The starting design was a 79-residue minibinder directed at a bacterial protein of the histone acetyltransferase HPA2/related acetyltransferase group. All structures and binding outcomes described here came from computational models, and none was measured.

Target sequence: MTESVTISYLEMHNPNELLLKPCNDPDFTIKEAEIKQWQINKCFYQAVGGDWRWRDRLGWTDAEWMQYAEADNLRTFIAYKGGTPAGYYELQKTEDRAVEIKCLGLLPKFIGKGYGRELIRHAIRSGWDWDARRVWLNTCTNDHPNALRTYLATGLKLYKQEQKCSK

Starting binder sequence: SEEEDADLPPAEREARMKARRYEILRVLAAGTKVADGVYSNPEDGLTLTRADFLRIAQNQFSGYSPAEVLRHANAFLDQ

Predicted starting complex, target first:
């Protein structure tokens, strides 16, 4: 048995509940990777998730990566500081029109500079622009220690928490 | 969850609800207290004023009495 982690679940049901404004750095841009390439998702998952101990996908085969990352209901967005990739997020839409924000994060050199709130704001806006009825996510204590603080400040509401044993 | 809490004795349910409110307030207060009721954290770039705390708390606990939410949030910030 290893450490217990807390999984927090947050949601928003109305686009006017988004409290943050776009950031003022014109050199920080976020764009959708419209041509699906599972290798890019795997690369970012490993590069972003290393510090946060993201583990669920580490054993995936190439076929599992392709099935997930290149699915019609999965959209990938990459953040840039100038020409440098700075982070990413994934949106997954289900049949009930819920949009989940998945695997959102910054590369290590971009943490602690205020870009995280813009990444989250952009992801929530993109969910609404994709005709969501509900935008939601989960996060755990292994993630950036202030992620939950930022999510709450965006207007997302914490609606459930779970304890899980890390294996 | 609120569903699981529905089966609890009233006093235990109230204690769980209070603990959840305090946990949210503790998360918002993460970082450095730079003034009375103002918490700044350079790691996320957010400085939350008392007004920010109260607004976020009202949003988070919209199913609770607004006066109760304000009282608890102010009591937390005043300690």
């Amino acid at each position: 048995m290893t450490e217990s982690v807390t999984i927090s679940y947050l949601e928003m049901h109305n686009p006017n509940e988004l409290l943050l404004k776009p950031c003022n750095d014109p050199d920080f841009t976020i764009k959708e990777a419209e041509i699906k390439q599972w290798q890019i998702n795997k690369c970012f998952y490993q590069a972003v998730g290393g510090d946060w101990r993201w583990r669920d996908r580490l054993g995936w085969t190439d076929a599992e990566w392709m099935q997930y990352a290149e699915a019609d209901n999965l959209r990938t967005f990459i953040a840039y500081k100038g020409g440098t990739p700075a982070g990413y997020y994934e949106l997954q839409k289900t049949e009930d029109r819920a949009v989940e924000i998945k695997c959102l994060g910054l590369l290590p050199k971009f943490i602690g500079k205020g870009y995280g709130r813009e990444l989250i704001r952009h992801a929530i806006r993109s969910g609404w622009d994709w005709d969501a009825r509900r935008v939601w996510l989960n996060t755990c204590t292994n993630d950036h220690p202030n992620a939950l603080r930022t999510y709450l400040a965006t207007g997302l509401k914490l609606y459930k928490q779970e304890q899980k044993c890390s294996k | 969850s609120e569903e699981e809490d529905a089966d609890l004795p009233p006093a235990e349910r109230e204690a769980r609800m209070k603990a959840r409110r305090y946990e949210i307030l503790r998360v918002l207060a993460a970082g450095t207290k730079v003034a009375d009721g103002v918490y700044s954290n350079p790691e996320d770039g957010l400085t939350l004023t008392r007004a920010d705390f109260l607004r976020i708390a009202q949003n988070q606990f919209s199913g609770y009495s607004p006066a109760e939410v304000l009282r608890h949030a102010n009591a937390f910030l005043d300690q």

The binder lay across the target helix bearing Asn146, Arg149, Leu152 and Ala153. Its second helix supplied Ile24, Val27 and Leu28 to a hydrophobic patch around the target's Leu152. The binder backbone at positions 28, 30, 39 and 46 hydrogen-bonded to the target's Arg149, which also formed a salt bridge with binder Asp44. The binder's third helix reached the target's Leu19 and the stretch from Gly155 to Leu158. Each step below edited the binder and was compared with the best design to that point, the current lead.

## Step 1: positions 24 and 59

Changing isoleucine 24 to phenylalanine and asparagine 59 to tyrosine was strongly unfavorable for predicted binding. Ile24 had rested against the target's Leu152 and Leu158, while Asn59, in the third helix, had hydrogen-bonded to the target's Gly155 backbone. The variant could not be placed reliably. Either ring may have been too bulky for its site, and the pair was discarded.

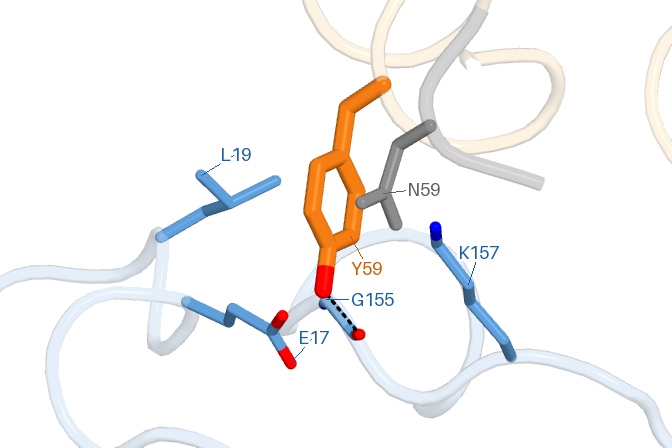
Asparagine 59 to tyrosine near the target's Glu17, Leu19, Gly155 and Lys157, with the old side chain gray, the new one orange and target residues blue. These views use one predicted model apiece and draw its polar contacts as dashes; the discussion ignores those that don't recur across predictions.

## Step 2: position 44

Once aspartate 44 was changed to methionine, the modelled interaction weakened sharply. This loop residue gave up its salt bridge to the target's Arg149 and instead touched Gly116, His144, Asn146 and Thr150, with a backbone bond to Arg117. Other contacts shifted too, including loss of the bond from binder Ala30 to Arg149. The added nonpolar contact apparently could not replace the charge pair, so Asp44 stayed.

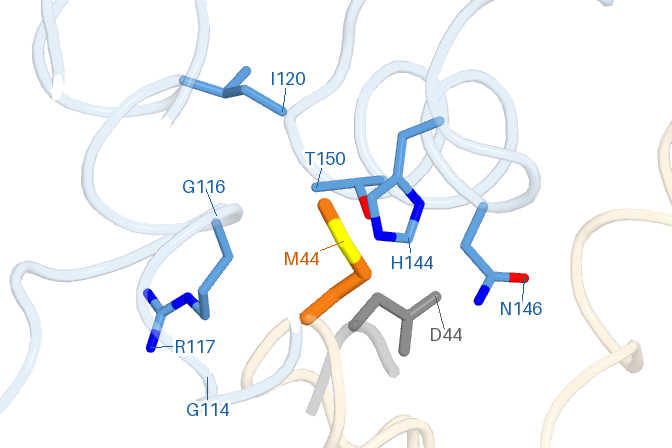
Aspartate 44 to methionine among the target's Gly116, Arg117, His144, Asn146 and Thr150.

## Step 3: positions 43 and 48

For glutamate 43 to glutamine with leucine 48 to alanine, the likely result was a large loss in predicted affinity. Glu43, in a loop, had hydrogen-bonded to the target's Asn146, and Leu48, in the third strand, had leaned on its Arg149. No dependable binding mode emerged, and neither edit was kept. Glutamine can still form hydrogen bonds, making the shortened leucine a plausible but unproven cause.

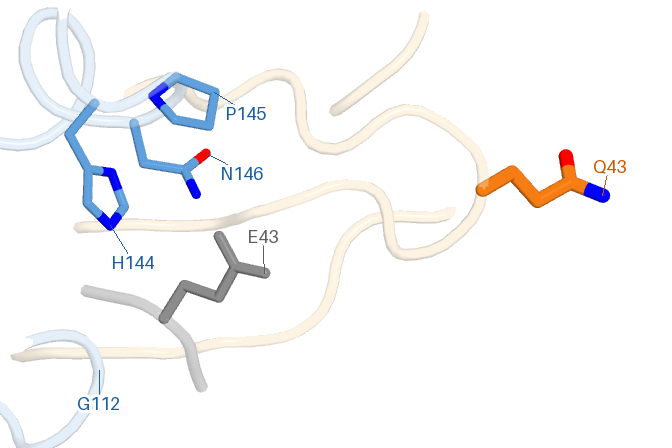
Glutamate 43 to glutamine beside the target's Gly112, His144, Pro145 and Asn146, with the designs superposed.

## Step 4: position 28

Leucine 28 to tyrosine was highly unfavorable for computed binding. Leu28 had met the target's Leu152 with its side chain and Arg149 with its backbone, whereas the variant had no well-defined placement. A long, rigid ring with a polar tip probably fitted this hydrophobic spot poorly. Leucine was retained.

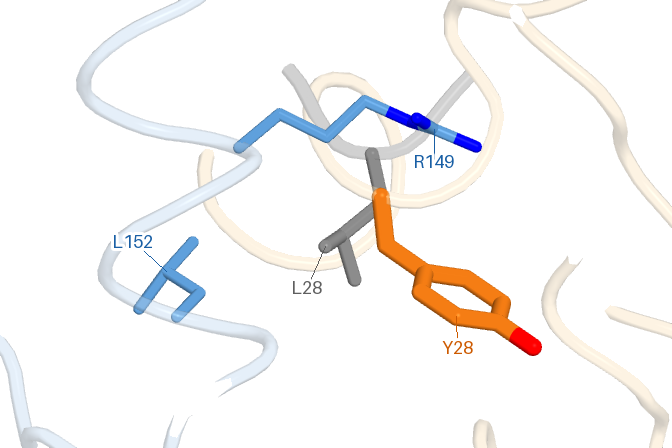
Leucine 28 to tyrosine next to the target's Arg149 and Leu152.

## Step 5: positions 40 and 46

After serine 40 was changed to histidine and leucine 46 to glutamate, the predicted interaction became far weaker. Ser40, in the second strand, had only grazed the target's Arg149. Leu46, in the third, had nestled against the target's Arg117 and Thr150, and its backbone had bonded to Arg149. The variant's position was uncertain, and it was dropped. Despite the nearby arginines, burying a carboxylate may have been costly, although the histidine could also have contributed.

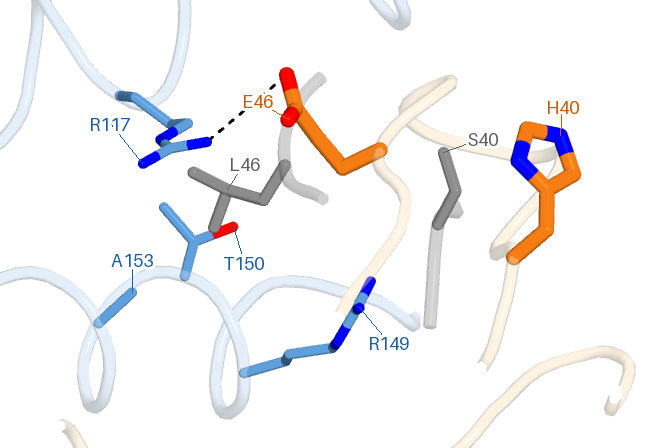
Leucine 46 to glutamate and serine 40 to histidine, with the target's Arg117, Arg149, Thr150 and Ala153.

## Step 6: position 30

The reading for alanine 30 to proline was a probable steep fall in modelled affinity. The loop's backbone bond to the target's Arg149 gave way to a marginal contact. Binder Tyr39 and Leu48 also lost hold of Arg149, and binder Asn41 of the target's Asn146. Proline restricts backbone geometry and may have distorted the cradle around the arginine. It was not adopted.

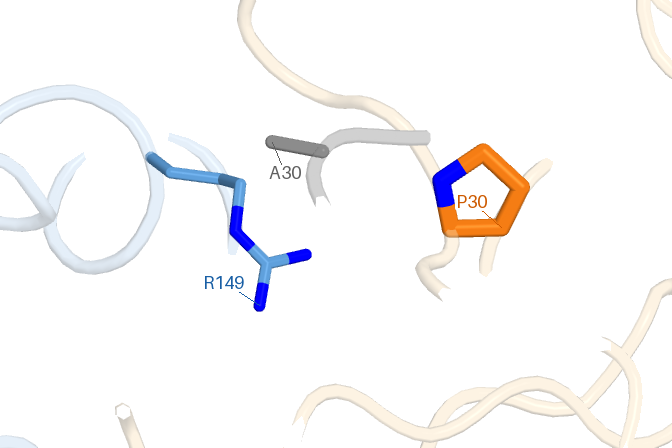
Alanine 30 to proline beside the target's Arg149, with the designs superposed.

## Step 7: positions 41 and 44

Asparagine 41 to histidine with aspartate 44 to serine was very unfavorable for predicted binding. Asn41, in the second strand, had hydrogen-bonded to the target's Asn146, and Asp44 had paired with its Arg149. No trustworthy complex was obtained, and both edits were set aside. Serine cannot form a salt bridge, which echoed step 2, but its effect was not isolated.

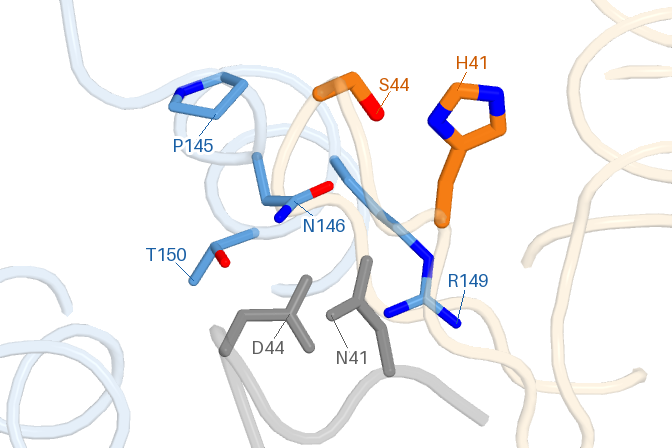
Aspartate 44 to serine and asparagine 41 to histidine near the target's Pro145, Asn146, Arg149 and Thr150, with the designs superposed.

## Step 8: positions 39 and 56

With tyrosine 39 changed to tryptophan and isoleucine 56 to glutamine, the computed interaction weakened greatly. Tyr39 had bonded to the target's Arg149 through its backbone, and Ile56, in the third helix, had covered the target's Leu152 and Ala153. The variant found no convincing position and was rejected. An amide may have suited that nonpolar surface poorly, or tryptophan may have disturbed the second strand.

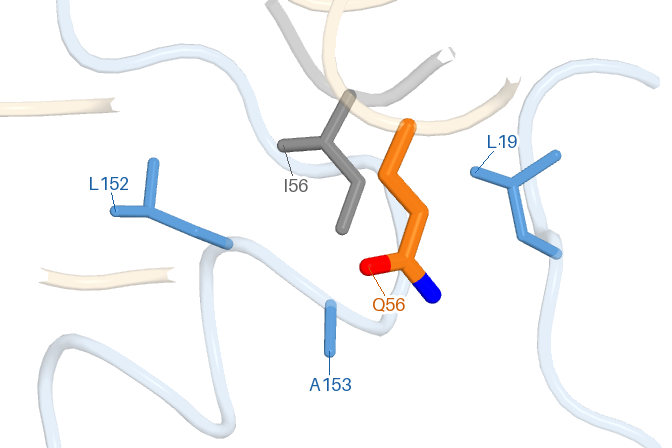
Isoleucine 56 to glutamine facing the target's Leu19, Leu152 and Ala153.

## Step 9: position 44

Aspartate 44 to asparagine probably brought a large loss in predicted affinity. The amide hydrogen-bonded to the target's Thr150 in place of the Arg149 salt bridge, and binder Ser1 gained a backbone bond to the target's Tyr159. Because asparagine keeps nearly the same shape, this was the clearest sign that the negative charge mattered. Aspartate remained.

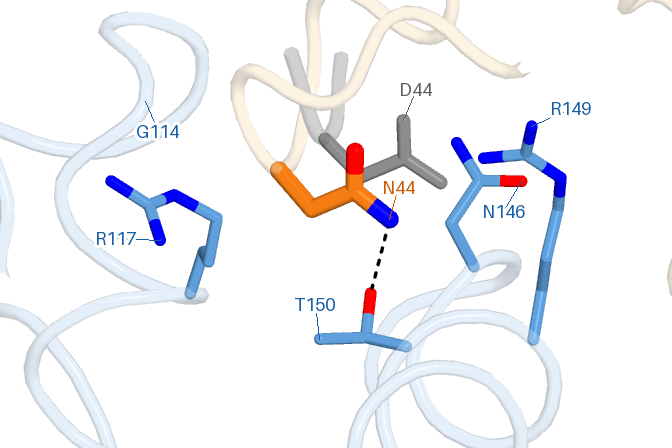
Aspartate 44 to asparagine among the target's Arg117, Asn146, Arg149 and Thr150.

## Step 10: positions 30 and 59

Alanine 30 to aspartate with asparagine 59 to histidine was favorable for modelled binding. Asp30 preserved the backbone bond to the target's Arg149. His59 kept the bond to the target's Gly155 backbone and exchanged contact with Lys157 for Glu17 and Gly155, while binder Ser62 gained a hydrogen bond to Lys157. Negative charge near the arginine or the ring's broader contact could have helped. Both edits entered the current lead.

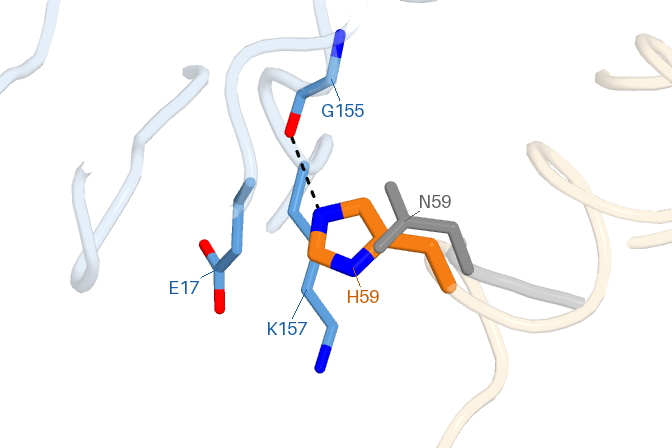
Asparagine 59 to histidine beside the target's Glu17, Gly155 and Lys157.

## Step 11: positions 43 and 55

Once glutamate 43 was changed to arginine and arginine 55 to glutamate, the predicted interaction weakened markedly. In the current lead, Glu43 only skimmed the target around Gly112 and Asn146, and Arg55, in the third helix, lay against the target's Leu19. The binder moved to a different orientation, in which neither new residue made lasting contact. Either charge reversal could have driven the shift, and the pair was abandoned.

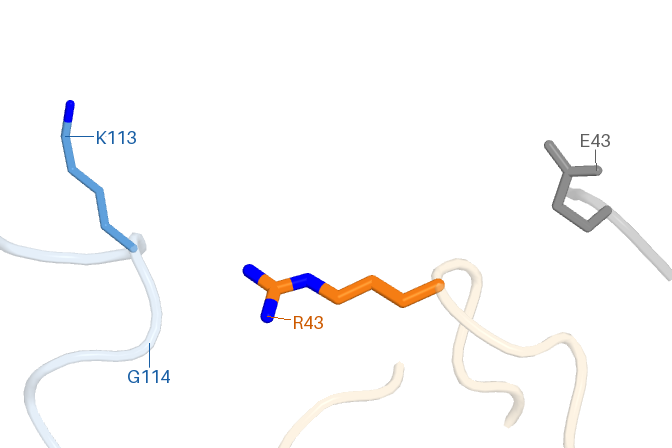
Glutamate 43 to arginine near the target's Lys113 and Gly114, with the designs superposed.

## Step 12: positions 23 and 43

For glutamate 23 to glutamine with glutamate 43 to arginine, the likely result was a gain in computed affinity. Gln23, in the second helix, turned a glancing contact with the target's Gln161 into a hydrogen bond, as paired amides can. Arg43 settled against the target's Asn146, while binder Val27 reached Leu152 and the binder's Leu46 backbone bonded to Arg149. Both edits were carried forward, with their shares unresolved. Tolerance of Arg43 here suggested that Glu55 had been the problem in step 11.

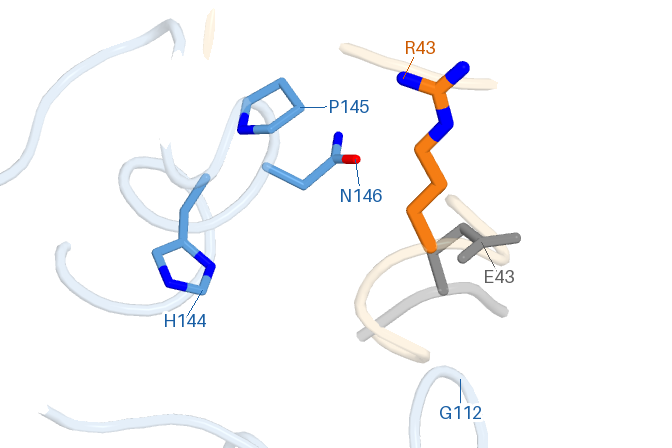
Glutamate 43 to arginine beside the target's Gly112, His144, Pro145 and Asn146.

## Step 13: positions 23 and 60

Glutamine 23 to leucine with glutamine 60 to valine was strongly unfavorable for predicted binding. Gln23 had bonded to the target's Gln161. Gln60, in the third helix, had touched the target's Leu152 and Lys157 and bonded to its backbone at Leu156 and Leu158. Neither replacement side chain can form hydrogen bonds, which may explain why no reliable arrangement was found. Both glutamines stayed.

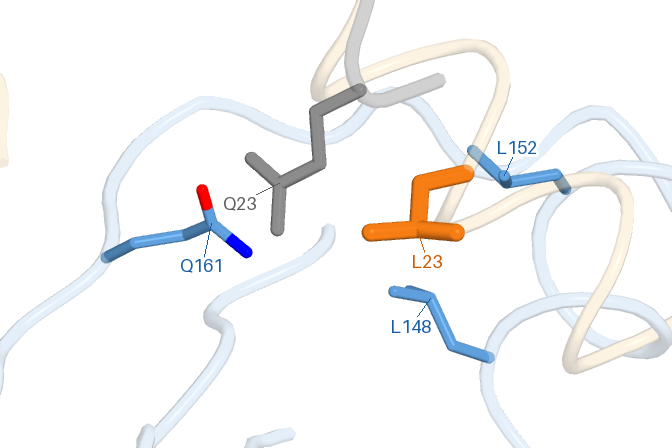
Glutamine 23 to leucine near the target's Leu148, Leu152 and Gln161, with the designs superposed.

## Step 14: positions 28 and 40

After leucine 28 and serine 40 were each changed to alanine, the modelled interaction became much weaker. Ala28 kept the backbone bond to the target's Arg149 but no longer reached Leu152, and position 40 remained peripheral. Binder Gly45 lost its bond to the target's Arg117, although binder Arg55 regained contact with Leu19. Together with step 4, this suggested that position 28 needed a medium-sized hydrophobic side chain. The current lead was unchanged.

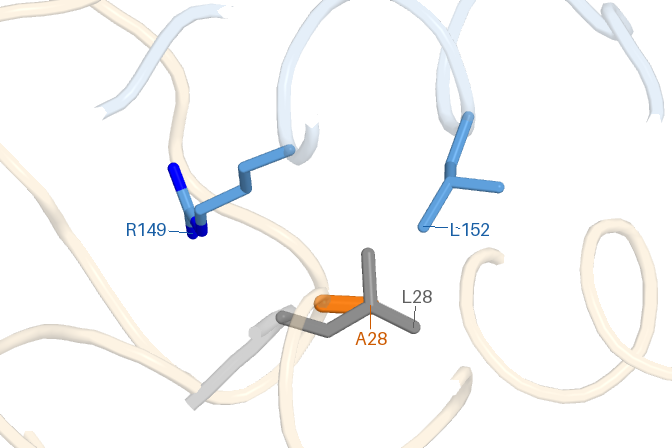
Leucine 28 to alanine next to the target's Arg149 and Leu152.

## Step 15: position 21

The reading for arginine 21 to leucine was a probable gain in predicted affinity. Neither side chain at this second-helix position made sustained contact with the target. Elsewhere, binder Arg55 picked up the target's Leu19, and binder Gln23 lost its bond to Gln161. The contacts did not explain the gain, which may have arisen within the binder. Leu21 joined the current lead.

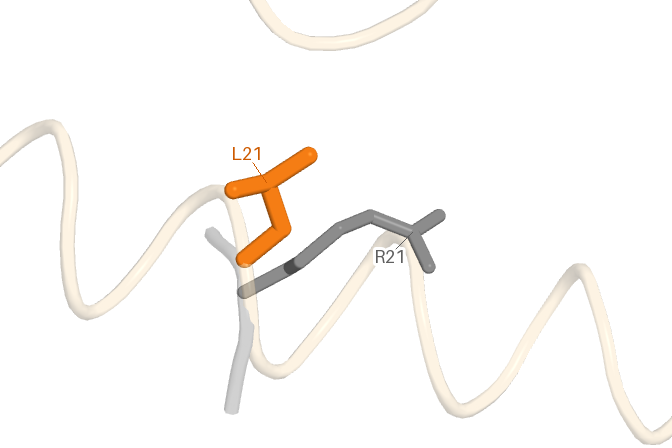
Arginine 21 to leucine, with no target residue close enough to be drawn.

## Step 16: position 40

Serine 40 to alanine was essentially neutral for computed binding and was not kept. Both residues merely brushed the target's Arg149, while binder Arg43 and Asp44 added contact with Asn146 and Arg149, respectively. The hydroxyl thus seemed dispensable, pointing to Ala28 as the likely cause of the loss in step 14.

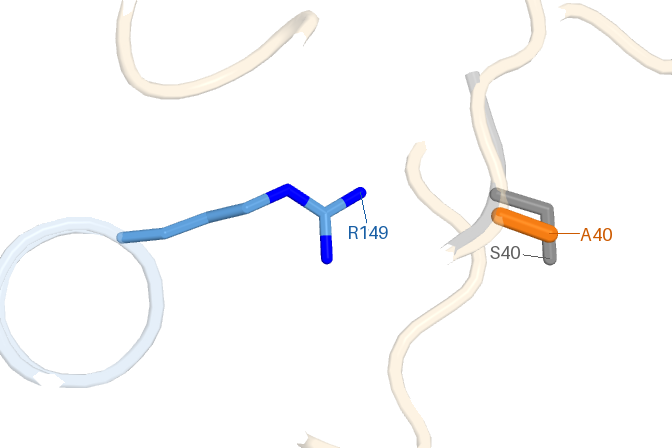
Serine 40 to alanine beside the target's Arg149.

## Final design and target preferences

The best design overall came from step 15 and carried Leu21, Gln23, Asp30, Arg43 and His59. It was predicted to bind far better than the start, with a confidently modelled interface in which Asp30 also hydrogen-bonded to the target's Asn146.

Final binder sequence: SEEEDADLPPAEREARMKARLYQILRVLADGTKVADGVYSNPRDGLTLTRADFLRIAQHQFSGYSPAEVLRHANAFLDQ

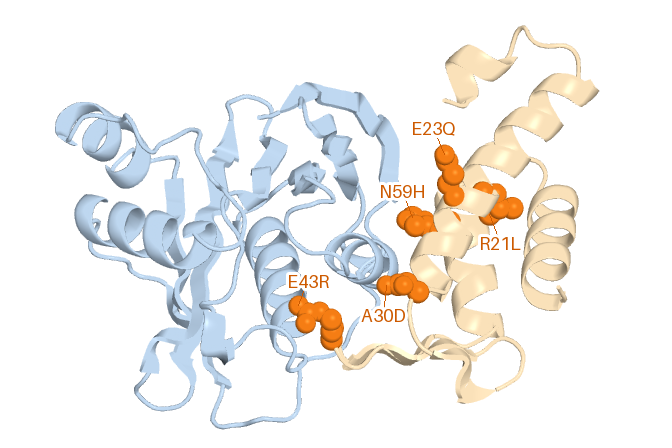
The final complex, with the target pale blue, the binder pale orange and side chains that differ from the start as orange spheres.

The predictions favored a binder built around the target's Arg149, with backbone hydrogen bonds from positions 28, 30, 39 and 46 and a negative charge at 44. They also favored aliphatic side chains at 24, 27 and 28 over the target's Leu152 patch, with leucine at 28 best supported. Evidence for leucines at 46 and 48, and for histidine 59 and glutamine 60 bonding to the target backbone, came only from paired edits. Position 40 accepted serine or alanine, and the helpful Leu21 lay outside the interface. The predictions disfavored a neutral residue at 44, proline at 30, and tyrosine or, most likely, alanine at 28. Less certainly, they argued against acidic residues at 46 and 55 and against removing the hydrogen-bonding side chain at 60.